The starting design was a 114-residue nanobody (VHH) directed at the ribosomal processing cysteine protease Prp from Eubacteriaceae. All structures and outcomes described here were computed, and none came from an experiment.

Target sequence: MIQINVWEDEEQKIKKFLVKGHAGYGEEGWDIVCSAVSALTIATLNGLTEYVSIPLDIEIEDGYVYCAITTKMSKLQTIQSQAILQTMKLAFENIVDEYGEYVKMDKMKI

Starting nanobody: QVQLVESGGGLVQVGGSLRLSCVVSGSVSSMLLIGWYRQAPGKRREMVADIFFLGAINYAGSVKGRFTISRDNAKKTSYLQMNNVKPEDTGVYYCRLINPRPYWGQGTQVTVSS

Structure prediction before any mutation:
Amino acid sequence: MIQINVWEDEEQKIKKFLVKGHAGYGEEGWDIVCSAVSALTIATLNGLTEYVSIPLDIEIEDGYVYCAITTKMSKLQTIQSQAILQTMKLAFENIVDEYGEYVKMDKMKI
Amino acid sequence: QVQLVESGGGLVQVGGSLRLSCVVSGSVSSMLLIGWYRQAPGKRREMVADIFFLGAINYAGSVKGRFTISRDNAKKTSYLQMNNVKPEDTGVYYCRLINPRPYWGQGTQVTVSS
Repeated sequence: MIQINVWEDEEQKIKKFLVKGHAGYGEEGWDIVCSAVSALTIATLNGLTEYVSIPLDIEIEDGYVYCAITTKMSKLQTIQSQAILQTMKLAFENIVDEYGEYVKMDKMKI
Repeated sequence: QVQLVESGGGLVQVGGSLRLSCVVSGSVSSMLLIGWYRQAPGKRREMVADIFFLGAINYAGSVKGRFTISRDNAKKTSYLQMNNVKPEDTGVYYCRLINPRPYWGQGTQVTVSS
């Protein structure tokens, strides 16, 4: 089971997310879902760090990624980061809708 | 600084086996995506195999069933076990890490002789 947590503020802006779990080798559906979630996570982190260029609080371990925005951002950086993060959330929601046996997502309030 | 150091390349006979290693050093706690690419003379660099942080493994069709990728997170190392090698496996093999930006090793030469 892959677990996705997303933390939003009162304006529904994403401030933190967590992706954790492990794929089983040779399990039907696991490799596809695992690859999709992994690729979206990596693309989001890369966009935030390399394109928006904001410092992130990132923890990466085997089967575990945590990301939090803890610094002040400009108006432009806020718009850019939320576009990336909301895109990630929408994509995760679609994956959960189709593959709910393998992945779940919980929305949390800060 | 992040550095990727490949080892284990060399000369191998057709049908033989070879094991490549890639050690990641520097300020890296884990590996989001670690994998292997190769480049033959006059050809584009191509993906061979990779492993994501959630454990998904991908292989190029030309190596599936013959090569096995693995990783040791405690040692920050990836291995490529190459079995039943063919002449078309000849090339420079590069380690690639994404964390979250990409890093490349310098490459190790693999030459398959008949």

Residues are numbered sequentially along each chain, without an antibody numbering scheme. The nanobody lay across a helical stretch of the target, from C34 to E50, and the strands beside it. In CDR2, F52 and A56 rested on the helical surface, while F53 and L54 reached between it and the strands, making backbone hydrogen bonds to target G63 and A23, respectively. CDR1 met target I42, L45 and I60. In CDR3, P100 lay against target L45, N46 and T49, and R101 formed a salt bridge with E50. Framework N73 hydrogen-bonded to target D62.

Each round tested one substitution against the working design, meaning the best design up to that point.

## Round 1: S29A

S29A removed the hydroxyl from a CDR1 serine that only grazed target I60. The substitution was predicted to be neutral, and the starting design stayed in place. Alanine brushed I60 just as lightly, suggesting that the hydroxyl contributed little here.

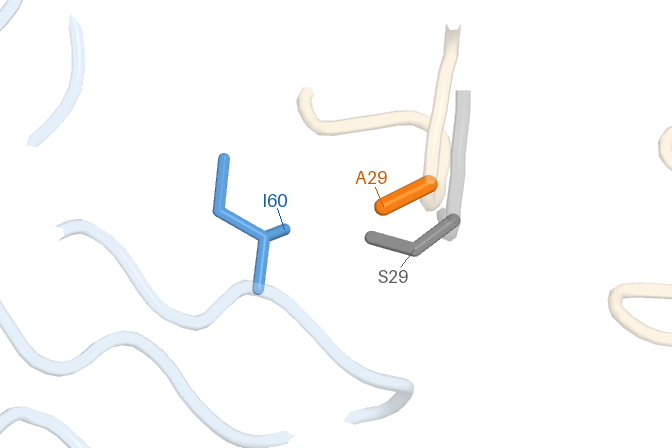
S29A beside target I60, with the old side chain in gray, the new one in orange and target residues in blue. Throughout, dashed lines are the polar contacts of just the one model drawn; the text goes by what most predictions agree on, which may be fewer bonds.

## Round 2: L54I

In CDR2, L54 sat among target I2, K20, G21, C34, V37 and G63. Its replacement by isoleucine was disfavored by the calculation and was not kept. The variant could not be placed reliably on the target, so its contacts are unknown. Isoleucine branches closer to the backbone than leucine, which may suit this pocket poorly.

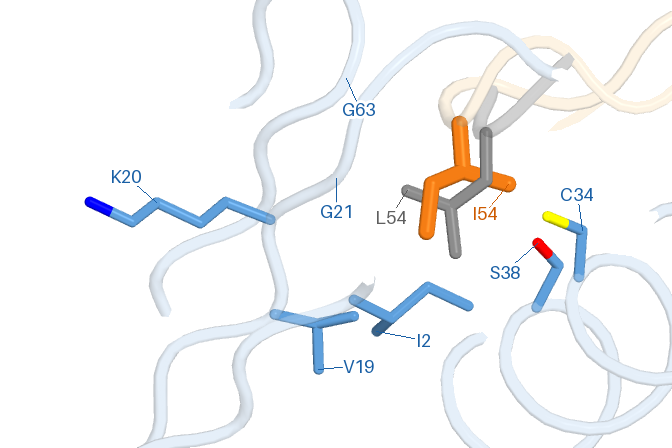
L54I with target I2, V19, K20, G21, C34, S38 and G63.

## Round 3: I98Q

I98Q put a polar side chain in place of a CDR3 isoleucine that made only glancing contact with target I42. It was predicted to stabilize the complex and entered the working design. Glutamine settled more fully against I42. Its longer, flexible chain probably reached that surface more easily while leaving the amide accessible to water.

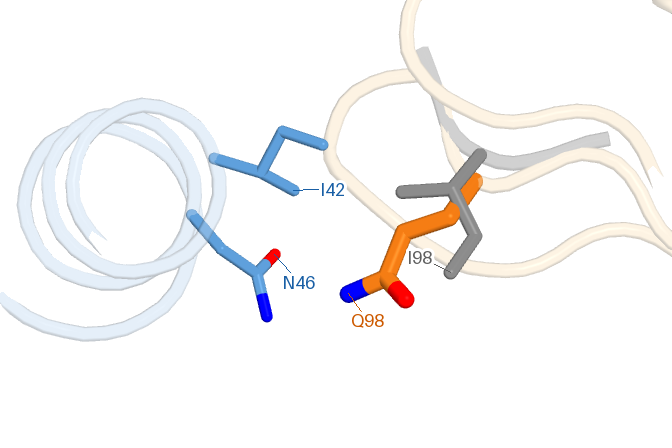
I98Q near target I42 and N46.

## Round 4: F52S

The ring of CDR2 residue F52 lay over target S35, S38 and I42, and F52S exchanged it for a small polar group. The calculation favored this change, which was carried forward. Serine hydrogen-bonded to target S38. Nanobody L32, L33 and P100 picked up contacts with target L45, I42 and T49, respectively, while L54 lost I2 and K20. Removing the ring may have let the loops sit closer to the helix.

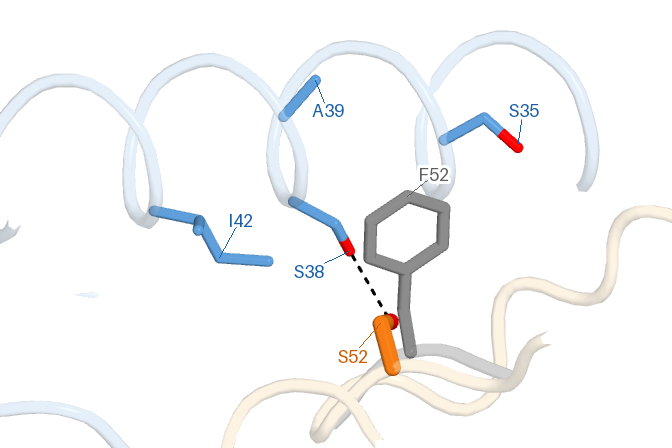
F52S with target S35, S38, A39 and I42.

## Round 5: L54I

L54I was tried again, now in the I98Q+F52S background, where the leucine touched target G21, V37 and G63. It was predicted to be deleterious, and leucine stayed. Isoleucine traded V37 for C34 and made a backbone hydrogen bond to target A23, while nanobody A56 lost target S35. The extra bond apparently could not offset a less suitable shape.

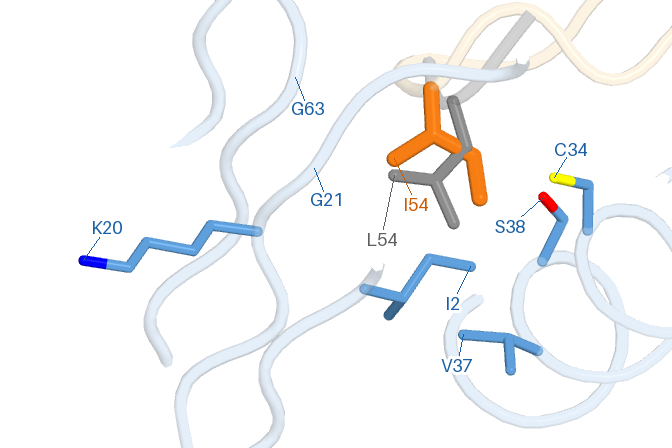
L54I among target G21, C34, V37, S38 and G63.

## Round 6: F53V

F53 of CDR2 filled a pocket lined by target V19, T41, G63, Y64 and V65. Shortening it to valine was predicted to destabilize the complex, so F53 was retained. Valine kept the backbone hydrogen bond to G63 but otherwise touched only I60. Nanobody S29 also lost a hydrogen bond to the I60 backbone, and S30 lost target E61. Valine was probably too short to fill the pocket.

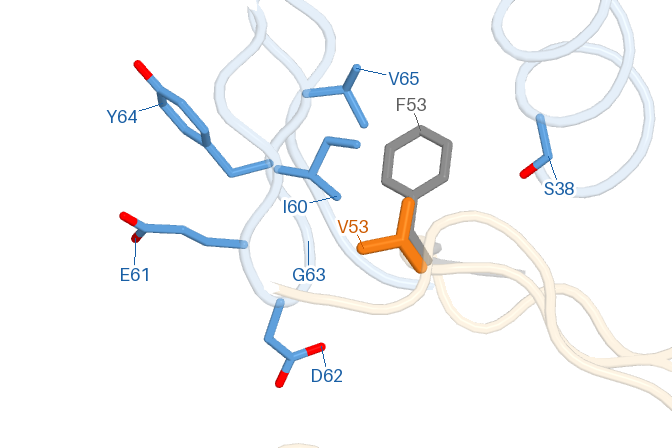
F53V with target S38, I60, G63, Y64 and V65.

## Round 7: L54F

L54F introduced an aromatic ring where leucine met target G21, V37 and G63. This was disfavored by the calculation and set aside. Phenylalanine spread onto target I2, V19, K20 and C34 but left V37, and the links from nanobody S29 and S30 to target I60 and E61 disappeared. The ring may have shifted the nanobody, so that touching more of the target did not mean fitting it better.

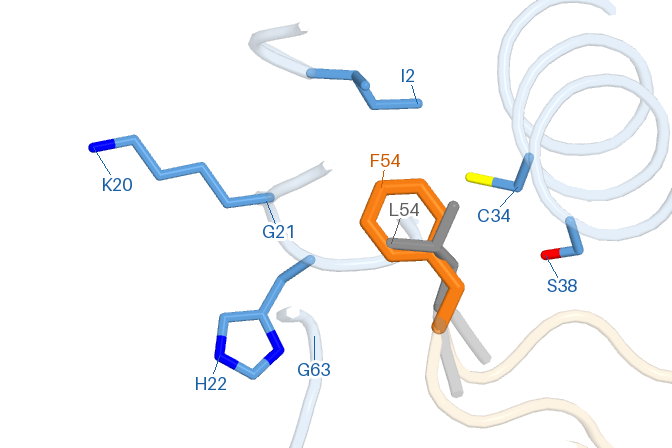
L54F with target I2, K20, G21, C34 and G63.

## Round 8: F53S

F53S replaced the ring lying against target V19, T41, G63, Y64 and V65 with serine. The predicted effect was strongly deleterious, and the working design was unchanged. Only the backbone hydrogen bond to G63 survived at this position, although neighboring L54 moved toward target V19, S38 and V65. Together with valine, this result suggested that the pocket needed nonpolar bulk.

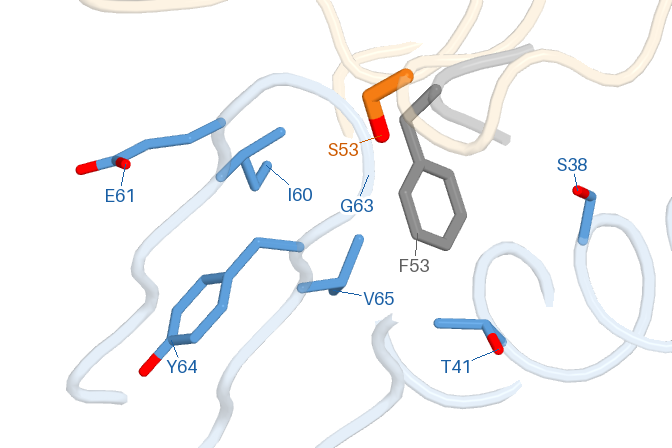
F53S with target T41, I60, G63, Y64 and V65.

## Round 9: L54S

With L54S, a short polar side chain took the place of the leucine touching target G21, V37 and G63. The calculation strongly disfavored it, and it was dropped. No dependable binding arrangement emerged for the variant. A plausible reason is that serine left a hydrophobic anchor site largely empty.

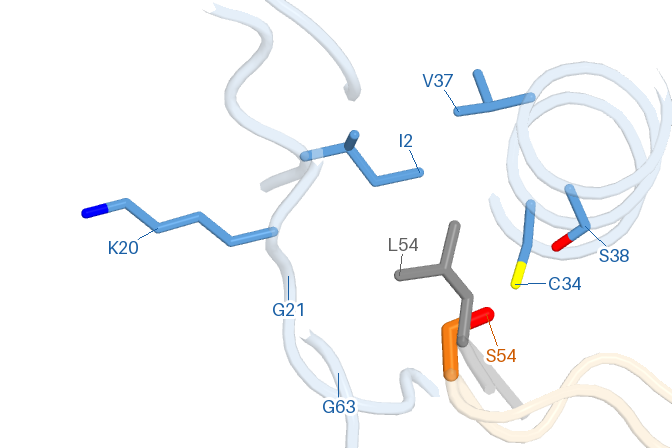
L54S laid onto the earlier design's pose, with target G21, C34, V37 and G63.

## Round 10: S52H

S52H put an imidazole ring where serine hydrogen-bonded to target S38. It was predicted to destabilize the complex and was not adopted. Histidine touched S38 without that bond, and nanobody L32 lost target L45. Like the original phenylalanine, it may have held the nanobody away from the helix.

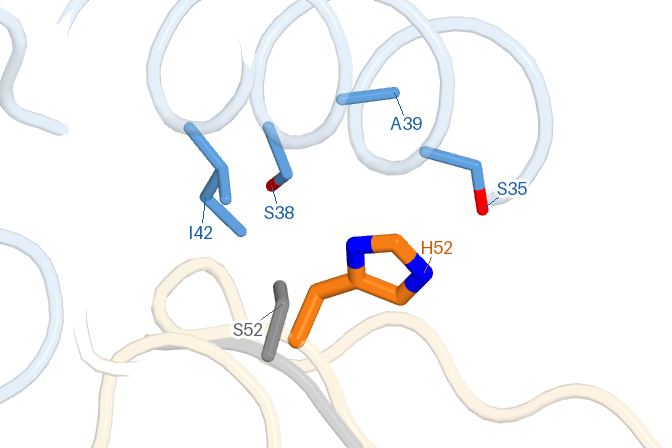
S52H near target S35, S38, A39 and I42.

## Round 11: L54H

The leucine against target G21, V37 and G63 was next changed to histidine. L54H was predicted to be highly deleterious, so leucine again remained. Histidine touched target C34 and hydrogen-bonded to S38 and, through its backbone, to A23, but it gave up the leucine's contacts. Polar bonds seemed a poor exchange for nonpolar filling of this pocket.

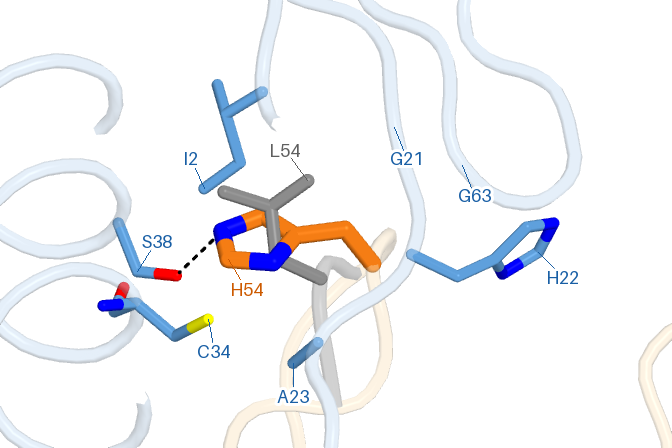
L54H with target G21, A23, C34, S38 and G63.

## Round 12: S52Q

S52Q offered a longer polar side chain in place of the serine bonded to target S38. The calculation disfavored it, and serine was kept. Glutamine hydrogen-bonded to both S35 and S38, but nanobody F53 lost its packing against target G63, and the CDR1 links to I60 and E61 weakened. Hydrogen bonding alone therefore did not explain the preference for serine, whose small size probably mattered too.

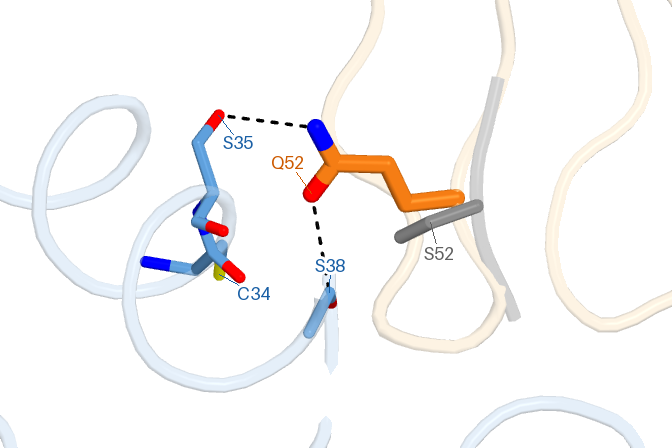
S52Q beside target C34, S35 and S38.

## Round 13: L32V

L32 in CDR1 covered a hydrophobic patch formed by target I42, L45 and I60. Trimming it to valine was predicted to destabilize the complex severely, and the change was discarded. Valine touched the same residues, though nanobody S29, S30 and F53 lost contacts with target I60, E61 and G63, respectively. These changes do not fully explain so large a penalty, but the shorter side chain may have fitted less snugly.

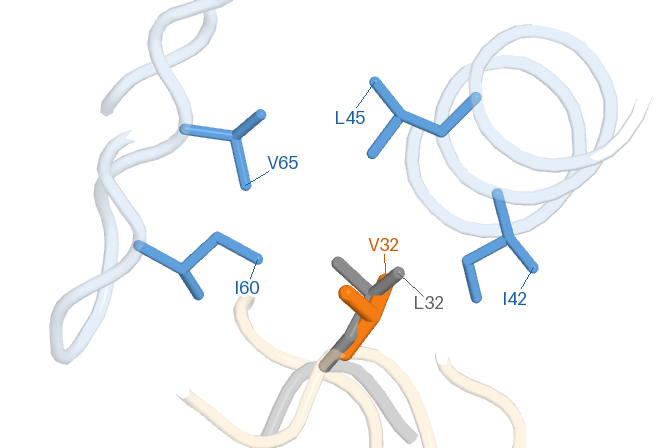
L32V with target I42, L45, I60 and V65.

## Round 14: S30G

S30G removed the side chain of a CDR1 serine resting on target I60 and E61. The substitution was predicted to be beneficial and joined I98Q+F52S in the working design. Glycine only skimmed I60, and the hydrogen bond from nanobody S29 to the I60 backbone was lost. Since contacts decreased, the gain may have come from relieved crowding or from the backbone freedom of glycine.

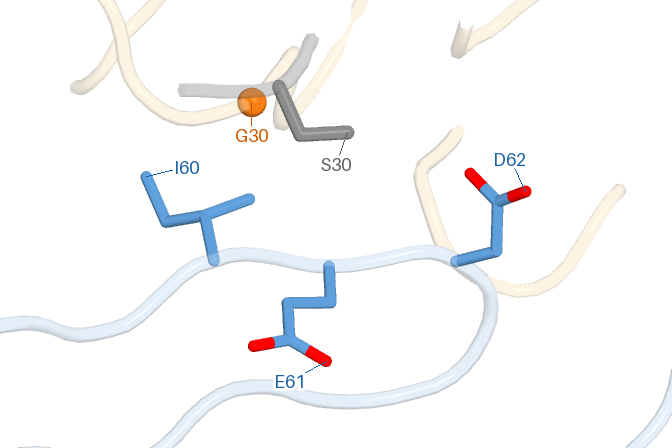
S30G next to target I60, E61 and D62.

## Round 15: A56M

A56 in CDR2 sat against target C34 and S35, and A56M lengthened it to a flexible methionine. This was predicted to be deleterious, so alanine stayed. Methionine kept both contacts and reached target D31, but nanobody F53 lost its packing against G63. The added bulk may have nudged CDR2 out of position.

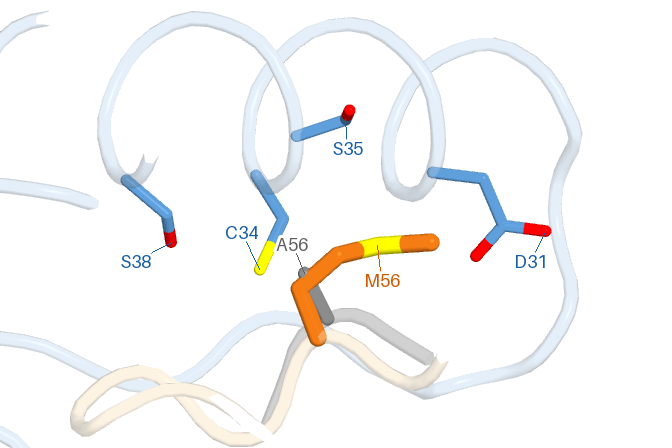
A56M with target D31, C34, S35 and S38.

## Round 16: V28I

V28I slightly enlarged a CDR1 residue that had no consistent contact with the target. The calculation neither favored nor disfavored it, and valine was retained. Isoleucine also stayed clear of the target. The hydrogen bond from nanobody S29 to target I60 returned without a predicted gain, suggesting that this bond mattered little.

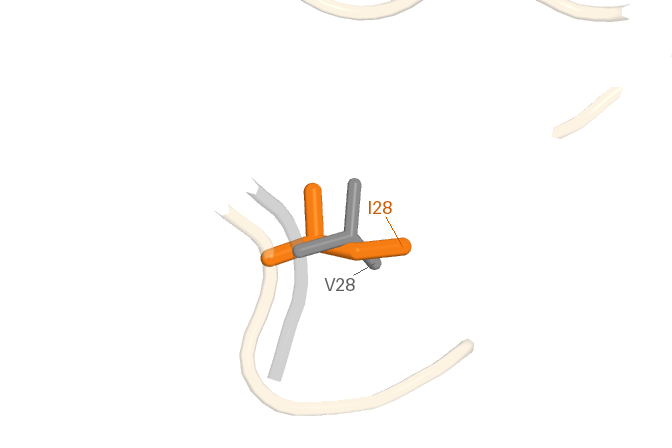
V28I, with no target residue close enough to be drawn.

## Round 17: G30T

G30T added a branched side chain where glycine lightly touched target I60. It was strongly disfavored by the calculation, and glycine remained. Threonine lay against I60 and E61, much as serine had. The preference for glycine over both was consistent with a tight spot, or with a loop conformation that disliked branching near the backbone.

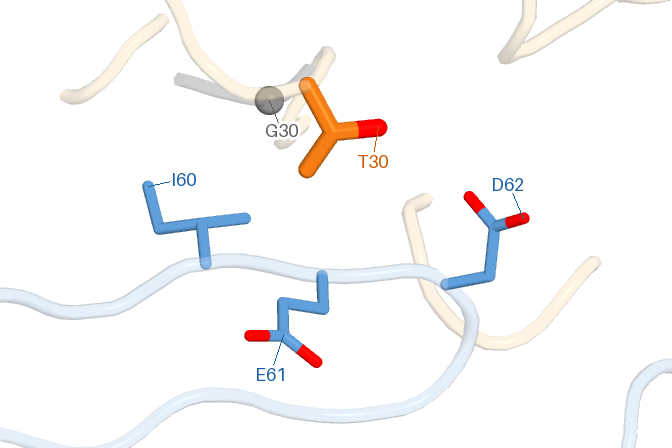
G30T beside target I60, E61 and D62.

## Round 18: A56Y

A56Y placed a tyrosine where alanine met target C34 and S35. It was predicted to destabilize the complex and was not kept. Like methionine, tyrosine extended to target D31 while nanobody F53 lost its packing against G63. The shared pattern pointed to size as the likely problem.

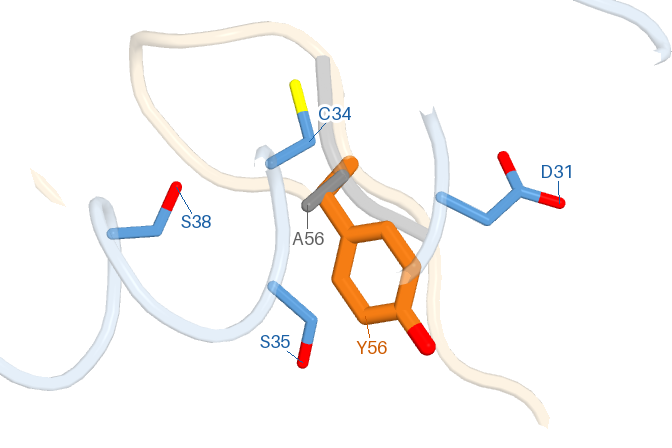
A56Y with target D31, C34, S35 and S38.

## The final design

The best design overall was S30G+F52S+I98Q. The calculation favored it over the start by a large margin and modelled its interface with confidence.

Final nanobody: QVQLVESGGGLVQVGGSLRLSCVVSGSVSGMLLIGWYRQAPGKRREMVADISFLGAINYAGSVKGRFTISRDNAKKTSYLQMNNVKPEDTGVYYCRLQNPRPYWGQGTQVTVSS

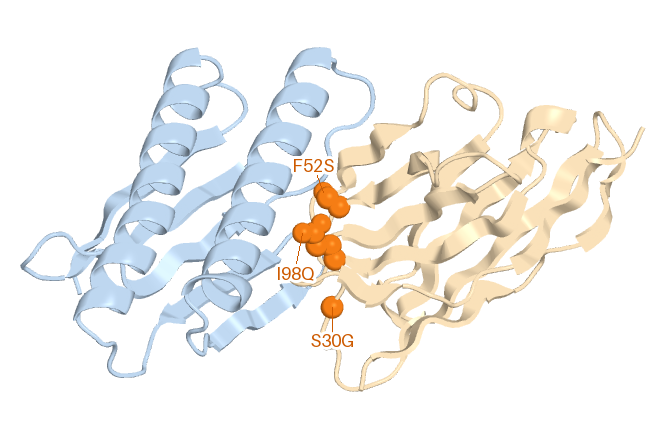
The whole final complex, with the target in pale blue, the nanobody in pale orange and side chains that differ from the start as orange spheres.

## What the target wants

The predictions favored a hydrophobic core built on nanobody positions 53, 54 and 32. Phenylalanine at 53 filled the pocket at target V19, T41, Y64 and V65, with its backbone bonded to G63. Leucine at 54 suited the space by target G21 and V37 better than isomeric, aromatic or polar alternatives. Leucine at 32 covered target I42 and L45 far better than valine by the calculation.

Around that core, the predictions favored small residues: serine at 52 bonded to target S38, alanine at 56 against C34 and S35, and glycine at 30 near I60. Glutamine was preferred to isoleucine at 98, beside target I42. Nanobody L33, N73, P100 and R101 also contacted the target but were never varied.

The changes to avoid, according to these predictions, were shrinking the hydrophobic anchors, making positions 53 or 54 polar, and adding bulk at 30, 52 or 56. Extra contacts or hydrogen bonds were no guarantee of a predicted gain when they came at the expense of the core's fit.